Biochemist: Which surface of the target does this antibody Fv cover?

Structural biologist: A patch rich in arginine and lysine, spanning strands, loops and a helix of a YlxR domain-containing protein from Bacillota. Every structure and binding effect we discuss is computed, not measured.

Biochemist: The target sequence is: MKKKTPPMRICVGCGELCNKKEMLRIVASPEGTIAIDRTGKAAGRGAYIEPKAECFETAYKAKRLERSLKRAVSADIYENLKAELGLNEAE

The starting Fv is: VH: QVQLQQSGAELMNPGASVKISCKSTGYTFTDYYMEWVKQRPGHGLEWMGEIDPLEGNTNHNEKFKGKAIFTADASSNTAYMELSSLTSEDSAVYYCAREGNFGMGGFDYWGQGTLVTVSA VL: DVLMTQTPLSLPVSLGDQASISCRSSQTLDYNPDDSGLEWYLQKPGQSPKLLIYKASNRFSGVPDRVSGSGSGTDFTLKISRVEAEDLGVYYCFQDFPFPLTFGGGTKLEIK

Co-folded model of the target and the binder:
């Protein structure tokens, strides 16, 4: 029987299972480069986050990207993510 | 209940290749990374690498790059590891294990292990 | 690579004793004050490893209260308050950050 439910991933911000298509994928390449992956196909370990201020702030403060990607994540990466999610105005 | 069932023991000639399977039941296979771990007698446990079974993305311990290839078949809920160019150093028990909480909580379920013996 | 050093290599005990196993990492495993990427596994004879502790101190489901983990930074300890026969086997610590993931060398808990 073919599964009909959408692919689900945990949001690193809120910790809830969410539709993968509704989240942004951050990828750590095998070489350790961290970038936003809008294709969903970039090689490497992925983490997913809903595009919400609460989720970004929780992930940032609790270092949830580092935990999920198994990599150090610089403040610059977090600032780039915040900008890509359109959250800079909320500061 | 989560279960990981591995394929049976293999006796191999040097230079051959072997493919080990790890069949998952009791959870959504594509939701969790699958990890591979090597245990030689007297050498403890070594992490070999992992695969995202939904996307097919892999990460290797550099030591095992070129030795191990990880694949997954979502239609059969089965992960695979292929070992190539076998030598006596590859004689070991190999485990698959599921990574819990998307990296936030351990390898929570393990397969029973697959013994690979490479003849001298 | 992060080096994980366990002591002792062998820990002979009598049933009912307290047991204590040390694990030291070559770099900090702390993501934040409440999250150390340190896990403990038990491998009983003839079995696959089983997760006991994650995040340095959190017991996995089904692990008895007599098994506890503690520590932060680079120094971690597993304690068993009253050793029972089911606790015998090899204990491994494990770091889950950064790649490559690495295990300690193991500590065999065995009867004197």
């Amino acid at each position: 029987m073919k599964k009909k439910t959408p692919p689900m991933r945990i949001c690193v911000g809120c910790g809830e299972l969410c539709n993968k298509k509704e989240m942004l994928r951050i990828v750590a390449s095998p070489e350790g480069t961290i970038a936003i992956d809008r294709t969903g196909k970039a090689a490497g370990r992925g983490a997913y986050i809903e595009p919400k201020a609460e989720c970004f702030e929780t992930a940032y403060k609790a270092k949830r990207l580092e935990r999920s990607l198994k990599r150090a994540v610089s403040a610059d990466i977090y600032e780039n993510l915040k900008a890509e999610l359109g959250l800079n105005e909320a500061e | 209940q989560v279960q990981l069932q591995q394929s049976g023991a293999e006796l191999m000639n040097p230079g051959a290749s072997v493919k080990i399977s790890c069949k998952s039941t009791g959870y959504t296979f594509t939701d969790y990374y699958m990890e591979w771990v090597k245990q030689r007698p007297g050498h403890g446990l070594e992490w070999m690498g992992e695969i995202d079974p939904l996307e097919g993305n892999t990460n290797h311990n550099e030591k095992f790059k070129g030795k191990a290839i990880f694949t997954a078949d979502a239609s059969s809920n089965t992960a695979y590891m292929e070992l190539s160019s076998l030598t006596s150093e590859d004689s070991a028990v190999y485990y698959c294990a599921r990574e819990g909480n998307f990296g936030m909580g351990g390898f929570d379920y393990w397969g029973q292990g697959t013994l690979v013996t490479v003849s001298a | 690579d992060v080096l994980m050093t366990q002591t002792p290599l062998s820990l002979p005990v009598s049933l009912g004793d307290q047991a204590s196993i040390s694990c030291r990492s070559s770099q900090t495993l702390d993501y934040n004050p409440d999250d150390s990427g340190l896990e403990w596994y038990l491998q009983k004879p003839g079995q696959s490893p089983k997760l006991l502790i994650y995040k340095a101190s959190n017991r996995f489901s089904g692990v008895p209260d007599r098994v506890s983990g503690s520590g932060s930074g680079t120094d971690f300890t597993l304690k068993i308050s009253r050793v029972e026969a089911e606790d015998l086997g090899v204990y491994y610590c494990f770091q889950d950050f950064p790649f490559p993931l690495t295990f300690g060398g193991g500590t065999k808990l065995e009867i004197k």

Numbering is sequential along each chain; H: and L: mark the antibody's heavy and light chains, and unprefixed residues are the target's. How does L:Asn32Thr affect the thermodynamic favourability of binding?

Structural biologist: It is predicted to go up. In CDR-L1, asparagine hydrogen-bonds to the Ala62 backbone, whereas threonine rests against Ala62 and Lys63. A compact, branched side chain may fit better here. This becomes the running best.

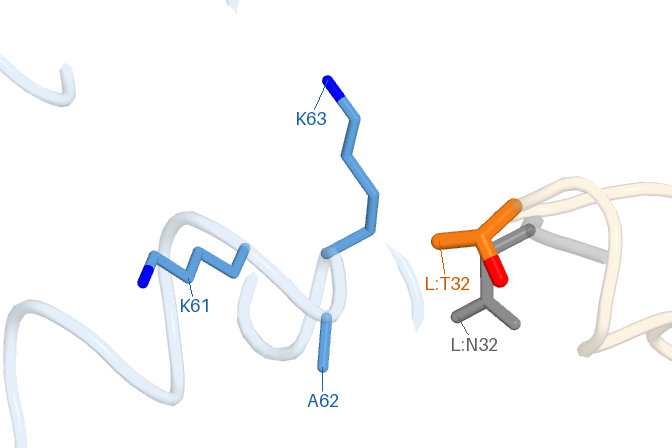
L:Asn32Thr beside Ala62 and Lys63, with the old side chain gray, the new one orange and target residues blue. Here and below, any dashes link polar atoms that lie close in one sampled model; the text counts only contacts that most of the models share.

Biochemist: Is H:Glu55Ala/H:Asn57Leu/L:Phe99Gln an upgrade over the running best?

Structural biologist: No, it's a predicted sideways move, so we leave it. H:Ala55 gives up the Lys20 salt bridge, while H:Leu57 reaches Lys41. In CDR-L3, L:Gln99 loses phenylalanine's packing against Arg45 but hydrogen-bonds to Arg71. Gains and losses may cancel.

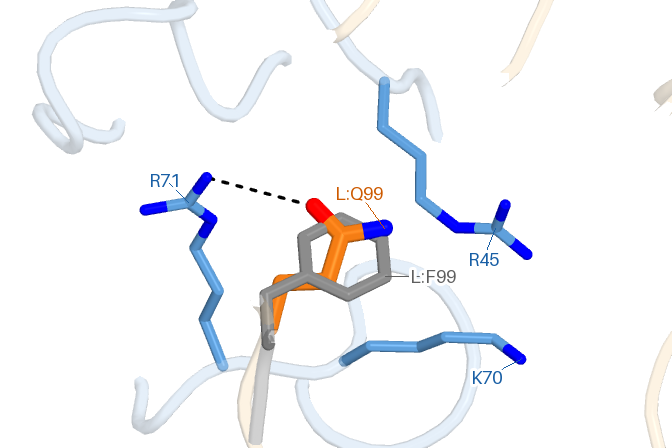
L:Phe99Gln with Arg45, Lys70 and Arg71.

Biochemist: Which direction does binding move with H:Asn101Phe/L:Tyr31Trp?

Structural biologist: Downward, in the prediction, and neither is kept. In CDR-H3, H:Phe101 only grazes Ile10, which asparagine lay against. L:Trp31 covers Glu66 and Arg67 as tyrosine did. The added bulk seems to buy nothing, though I can't single out either mutation.

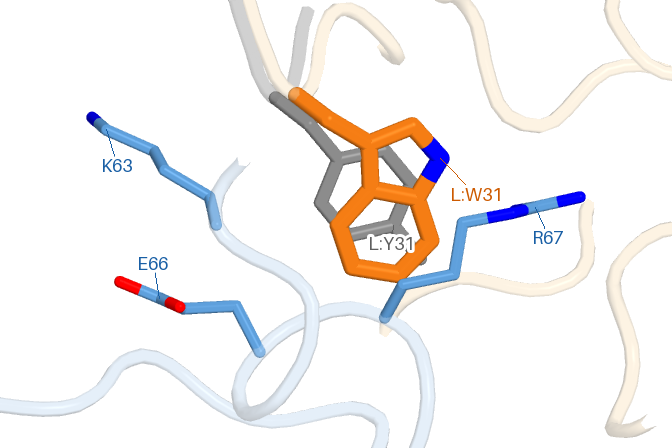
L:Tyr31Trp with Lys63, Glu66 and Arg67.

Biochemist: Evaluate H:Thr30Gln/L:Thr32Gln against the running best.

Structural biologist: It probably underperforms, so both threonines stay. H:Gln30 retains the hydrogen bond to Arg9, which uses the antibody backbone. L:Gln32 keeps Ala62 but loses Lys63, and H:Asn101 slips off Ile10. That fits L:32 preferring threonine to an amide, without proving it.

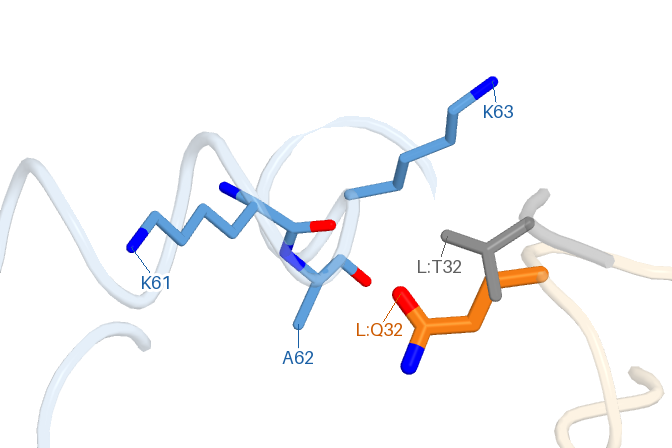
L:Thr32Gln with Lys61, Ala62 and Lys63.

Biochemist: Briefly: H:Asn57Tyr/L:Lys55Glu and binding?

Structural biologist: No clear predicted effect; neither is adopted. H:Tyr57 turns a glancing contact into packing along Lys41, Ala42 and Ala43, plus a backbone hydrogen bond. L:Glu55 pairs with Arg67, but L:Asp96 loses its own bridge there, so the arginine may simply be changing partners.

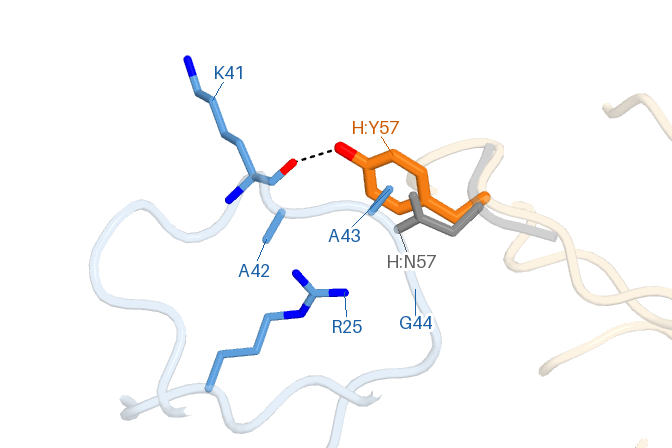
H:Asn57Tyr with Lys41, Ala42 and Ala43.

Biochemist: What does L:Phe97His/L:Pro98Gln do to the favourability of binding?

Structural biologist: The computed favourability rises, making this the running best. Histidine merely brushes Glu66, Lys70 and Arg71, where phenylalanine packed, and L:98 stays marginal. H:Met104 gains a backbone hydrogen bond to Arg67, but heavy-chain packing on Arg9 and Ile10 recedes. The contacts don't really explain the gain.

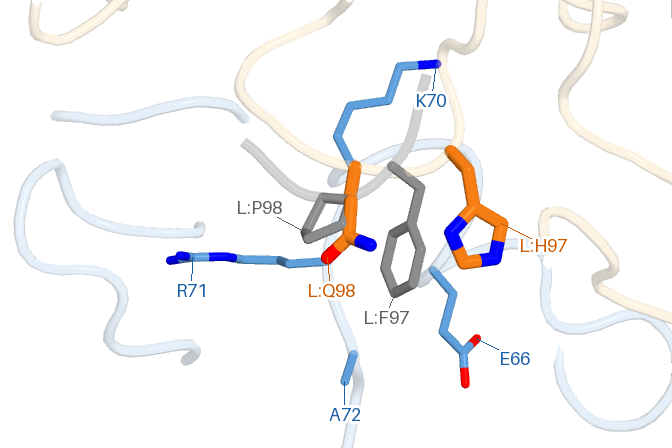
L:Phe97His/L:Pro98Gln with Glu66, Lys70, Arg71 and Ala72.

Biochemist: Is H:Asp52Asn/H:Glu99Gly an upgrade?

Structural biologist: No, it's a large predicted downgrade, and we discard it. H:Asp52 forms a salt bridge with Arg9, and H:Glu99 with Arg45 and Lys70; their neutral replacements form none. Removing charge partners from so basic a surface is the likely cause, though their shares are unresolved.

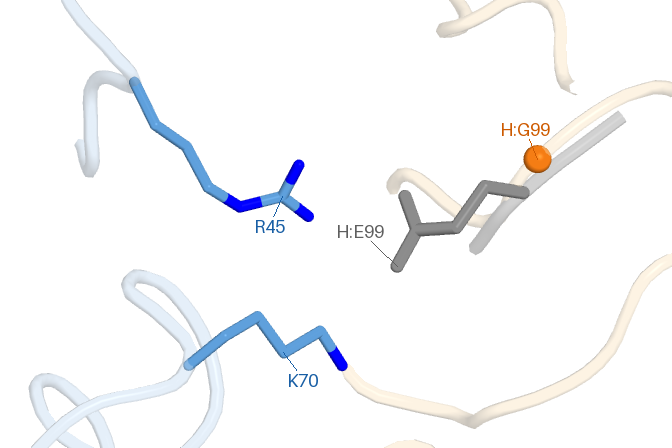
H:Glu99Gly with Arg45 and Lys70.

Biochemist: Which way does binding go with H:Asp31Leu/L:Tyr31Leu/L:Gly37Ala?

Structural biologist: Upward, as modelled, and all three enter the running best. In CDR-H1, H:Leu31 trades a hydrogen bond to the Met8 backbone for nonpolar contact with Leu17, still lying against Met8. L:Leu31 keeps Lys63 and Arg67 but leaves Glu66, and L:Ala37 hardly meets the target. H:Leu54 and H:Phe102 regain Arg9 and Ile10, respectively. Better hydrophobic packing plausibly helps, but the credit is joint.

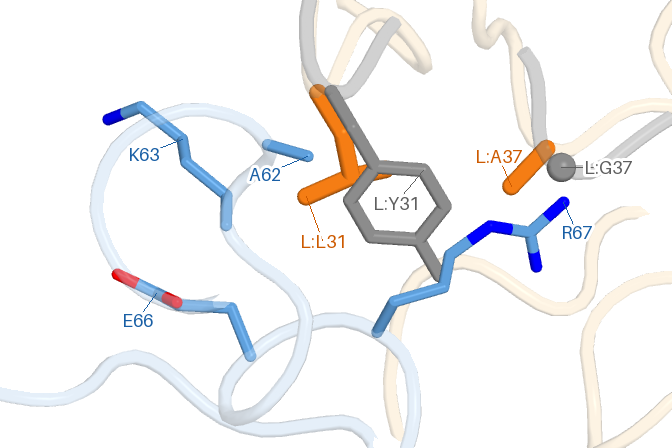
L:Tyr31Leu/L:Gly37Ala with Lys63, Glu66 and Arg67.

Biochemist: How does H:Glu55Asp compare with the running best?

Structural biologist: It probably matches it, so glutamate stays. The shorter acid in CDR-H2 bridges to Arg9 instead of Lys20, apparently an even exchange.

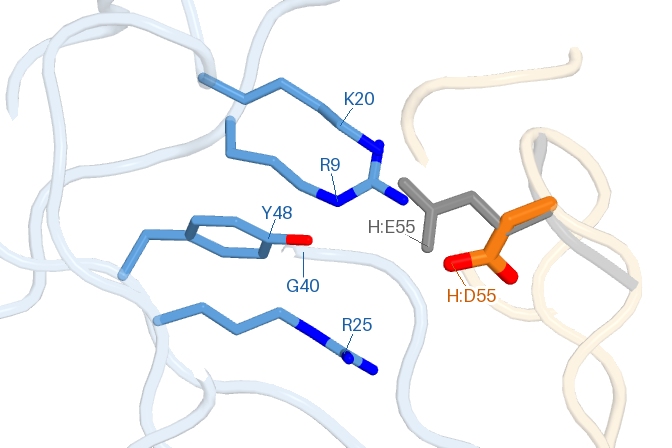
H:Glu55Asp with Arg9, Lys20 and Arg25.

Biochemist: In brief, H:Gly100Ala/L:Ala37Gly/L:Phe99Leu?

Structural biologist: Essentially no effect is predicted, and the running best stands. H:100 and L:37 make little or no contact either way. L:Leu99 keeps Lys70 but loses Arg45. H:Gly103 sheds its backbone hydrogen bonds, perhaps offset by salt bridges from H:Glu55 to Arg9 and H:Glu99 to Lys70.

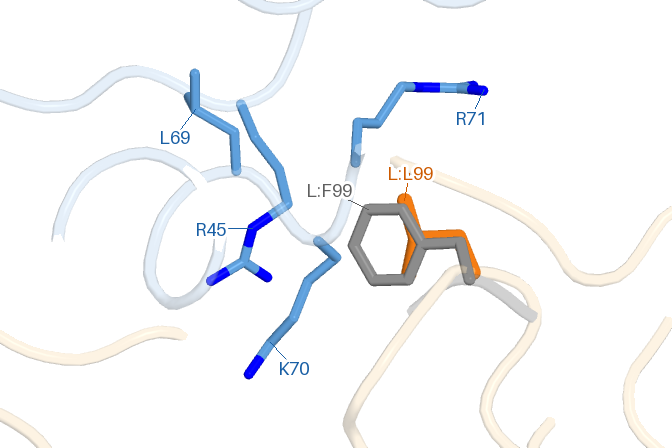
L:Phe99Leu with Arg45 and Lys70.

Biochemist: How does favourability respond to H:Tyr33Leu/H:Asn57Glu/H:Gly103Asn?

Structural biologist: It falls in the prediction, so we drop this mutant. H:Tyr33 lies against Arg45 and hydrogen-bonds to the Gly46 backbone; leucine manages neither properly. H:Asn103 swaps glycine's backbone bonds to Arg67 and Lys70 for a bond to Arg64. H:Glu57 gains Ala43 and Gly44, seemingly too little compensation.

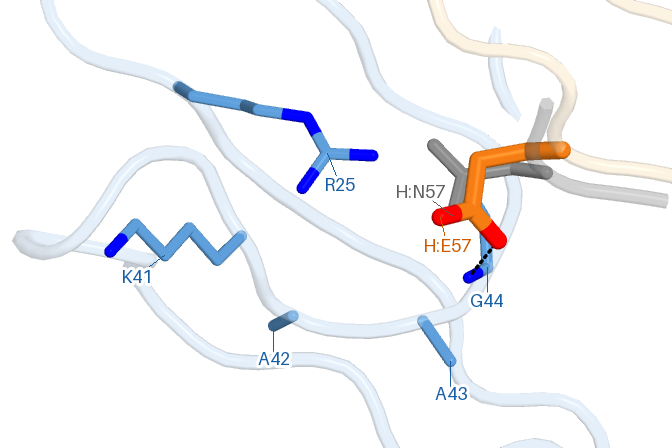
H:Asn57Glu with Ala42, Ala43 and Gly44.

Biochemist: Would H:Phe102Leu be an upgrade?

Structural biologist: No, the prediction is level, and phenylalanine remains. Leucine preserves the Ile10 contact and adds Val12, suggesting that this hydrophobic spot needs no aromatic ring.

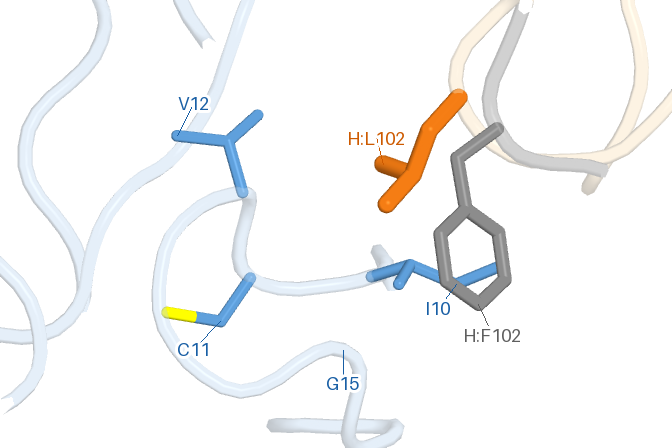
H:Phe102Leu with Ile10 and Val12.

Biochemist: Where does H:Glu50Ile/L:Ser36Ala/L:Phe99Tyr take binding?

Structural biologist: Sharply downward, by computation, so it is set aside. H:Ile50 forfeits the Arg45 salt bridge, although L:Tyr99 adds a hydrogen bond to that arginine. L:36 remains peripheral, and H:Gly103 and H:Met104 lose Arg67. I suspect the missing acid most, but it isn't isolated.

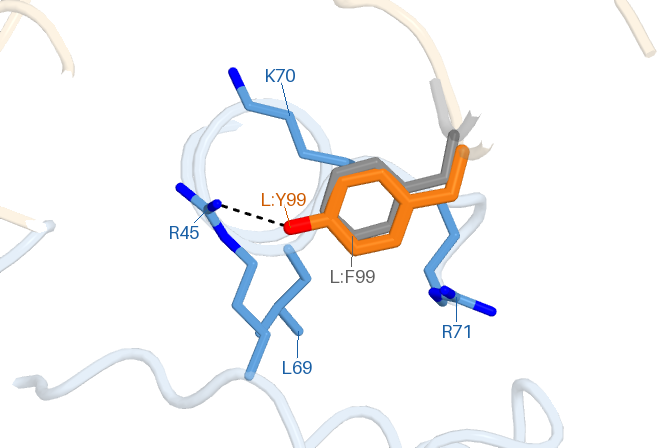
L:Phe99Tyr with Arg45, Lys70 and Arg71.

Biochemist: Weigh H:Tyr33Glu/H:Asn57Ser/H:Met104Tyr against the running best.

Structural biologist: It probably underperforms and isn't retained. H:Glu33 bridges to Arg45 but sacrifices tyrosine's packing and Gly46 bond. H:Ser57 hydrogen-bonds to Gly44, and H:Tyr104 adds Arg64 while keeping Arg67. Both mutants lacking H:Tyr33 fall behind, which suggests it matters, although each carries other mutations.

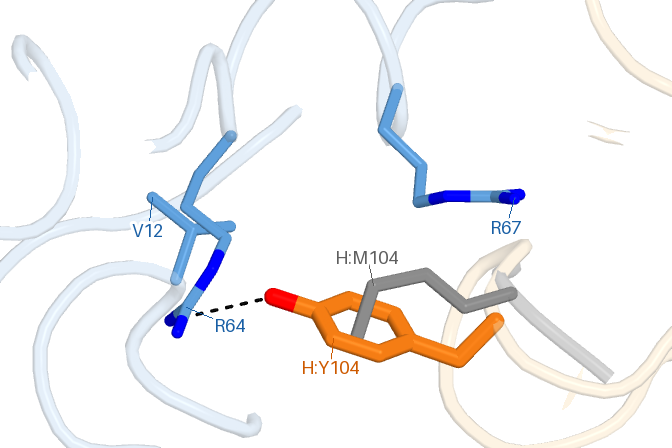
H:Met104Tyr with Arg64 and Arg67.

Biochemist: Briefly: H:Asn101Asp and binding?

Structural biologist: No appreciable predicted change, so asparagine stays. Neither side chain holds a steady target contact. Nearby, H:Gly103 and H:Met104 lose Arg67, while L:Asp96 gains a Lys70 salt bridge. Extra negative charge without a partner seems not to help.

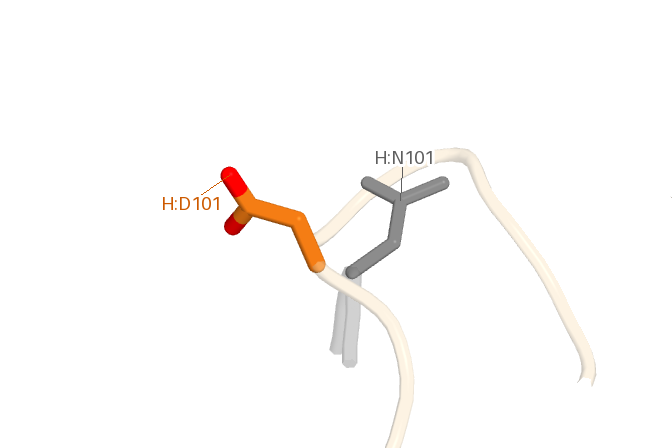
H:Asn101Asp, with no target residue close enough to draw.

Biochemist: Which design is best overall?

Structural biologist: The one carrying H:Asp31Leu/L:Tyr31Leu/L:Asn32Thr/L:Gly37Ala/L:Phe97His/L:Pro98Gln. It is predicted to bind far better than the start, with a confidently modelled interface.

Its sequence is: VH: QVQLQQSGAELMNPGASVKISCKSTGYTFTLYYMEWVKQRPGHGLEWMGEIDPLEGNTNHNEKFKGKAIFTADASSNTAYMELSSLTSEDSAVYYCAREGNFGMGGFDYWGQGTLVTVSA VL: DVLMTQTPLSLPVSLGDQASISCRSSQTLDLTPDDSALEWYLQKPGQSPKLLIYKASNRFSGVPDRVSGSGSGTDFTLKISRVEAEDLGVYYCFQDHQFPLTFGGGTKLEIK

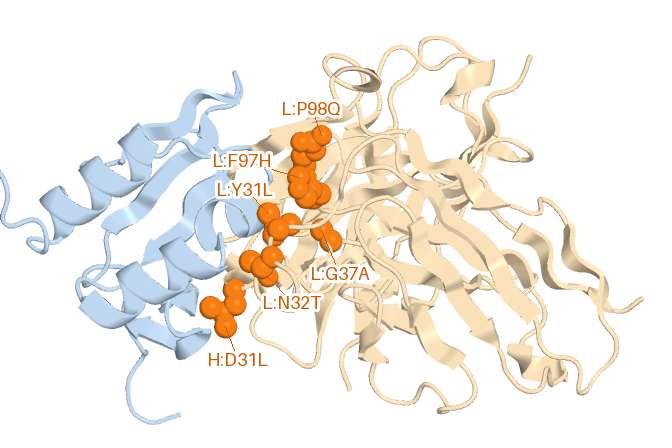
The final complex, target pale blue and binder pale orange, with side chains that differ from the start as orange spheres.

Biochemist: So what does this target want from a binder?

Structural biologist: The predictions favor well-placed acids: H:Glu50 and H:Glu99 at Arg45, H:Asp52 at Arg9, and L:Asp35 and L:Asp96 at Arg67, though only the heavy-chain ones are probed. They favor H:Tyr33 against Arg45 and Gly46, and H:Gly103 with its backbone facing Arg67 and Lys70.

Around these, they favor threonine at L:32 beside Ala62, phenylalanine or leucine at H:102 against Ile10, and, on combined evidence, leucines at H:31 against Met8 and Leu17 and at L:31 against Lys63 and Arg67. H:55, H:57 and L:99 look more tolerant. Avoid neutralizing the central acids, replacing H:Tyr33, or enlarging H:101 and L:31 together, and don't expect an added charge or contact to improve predicted binding by itself.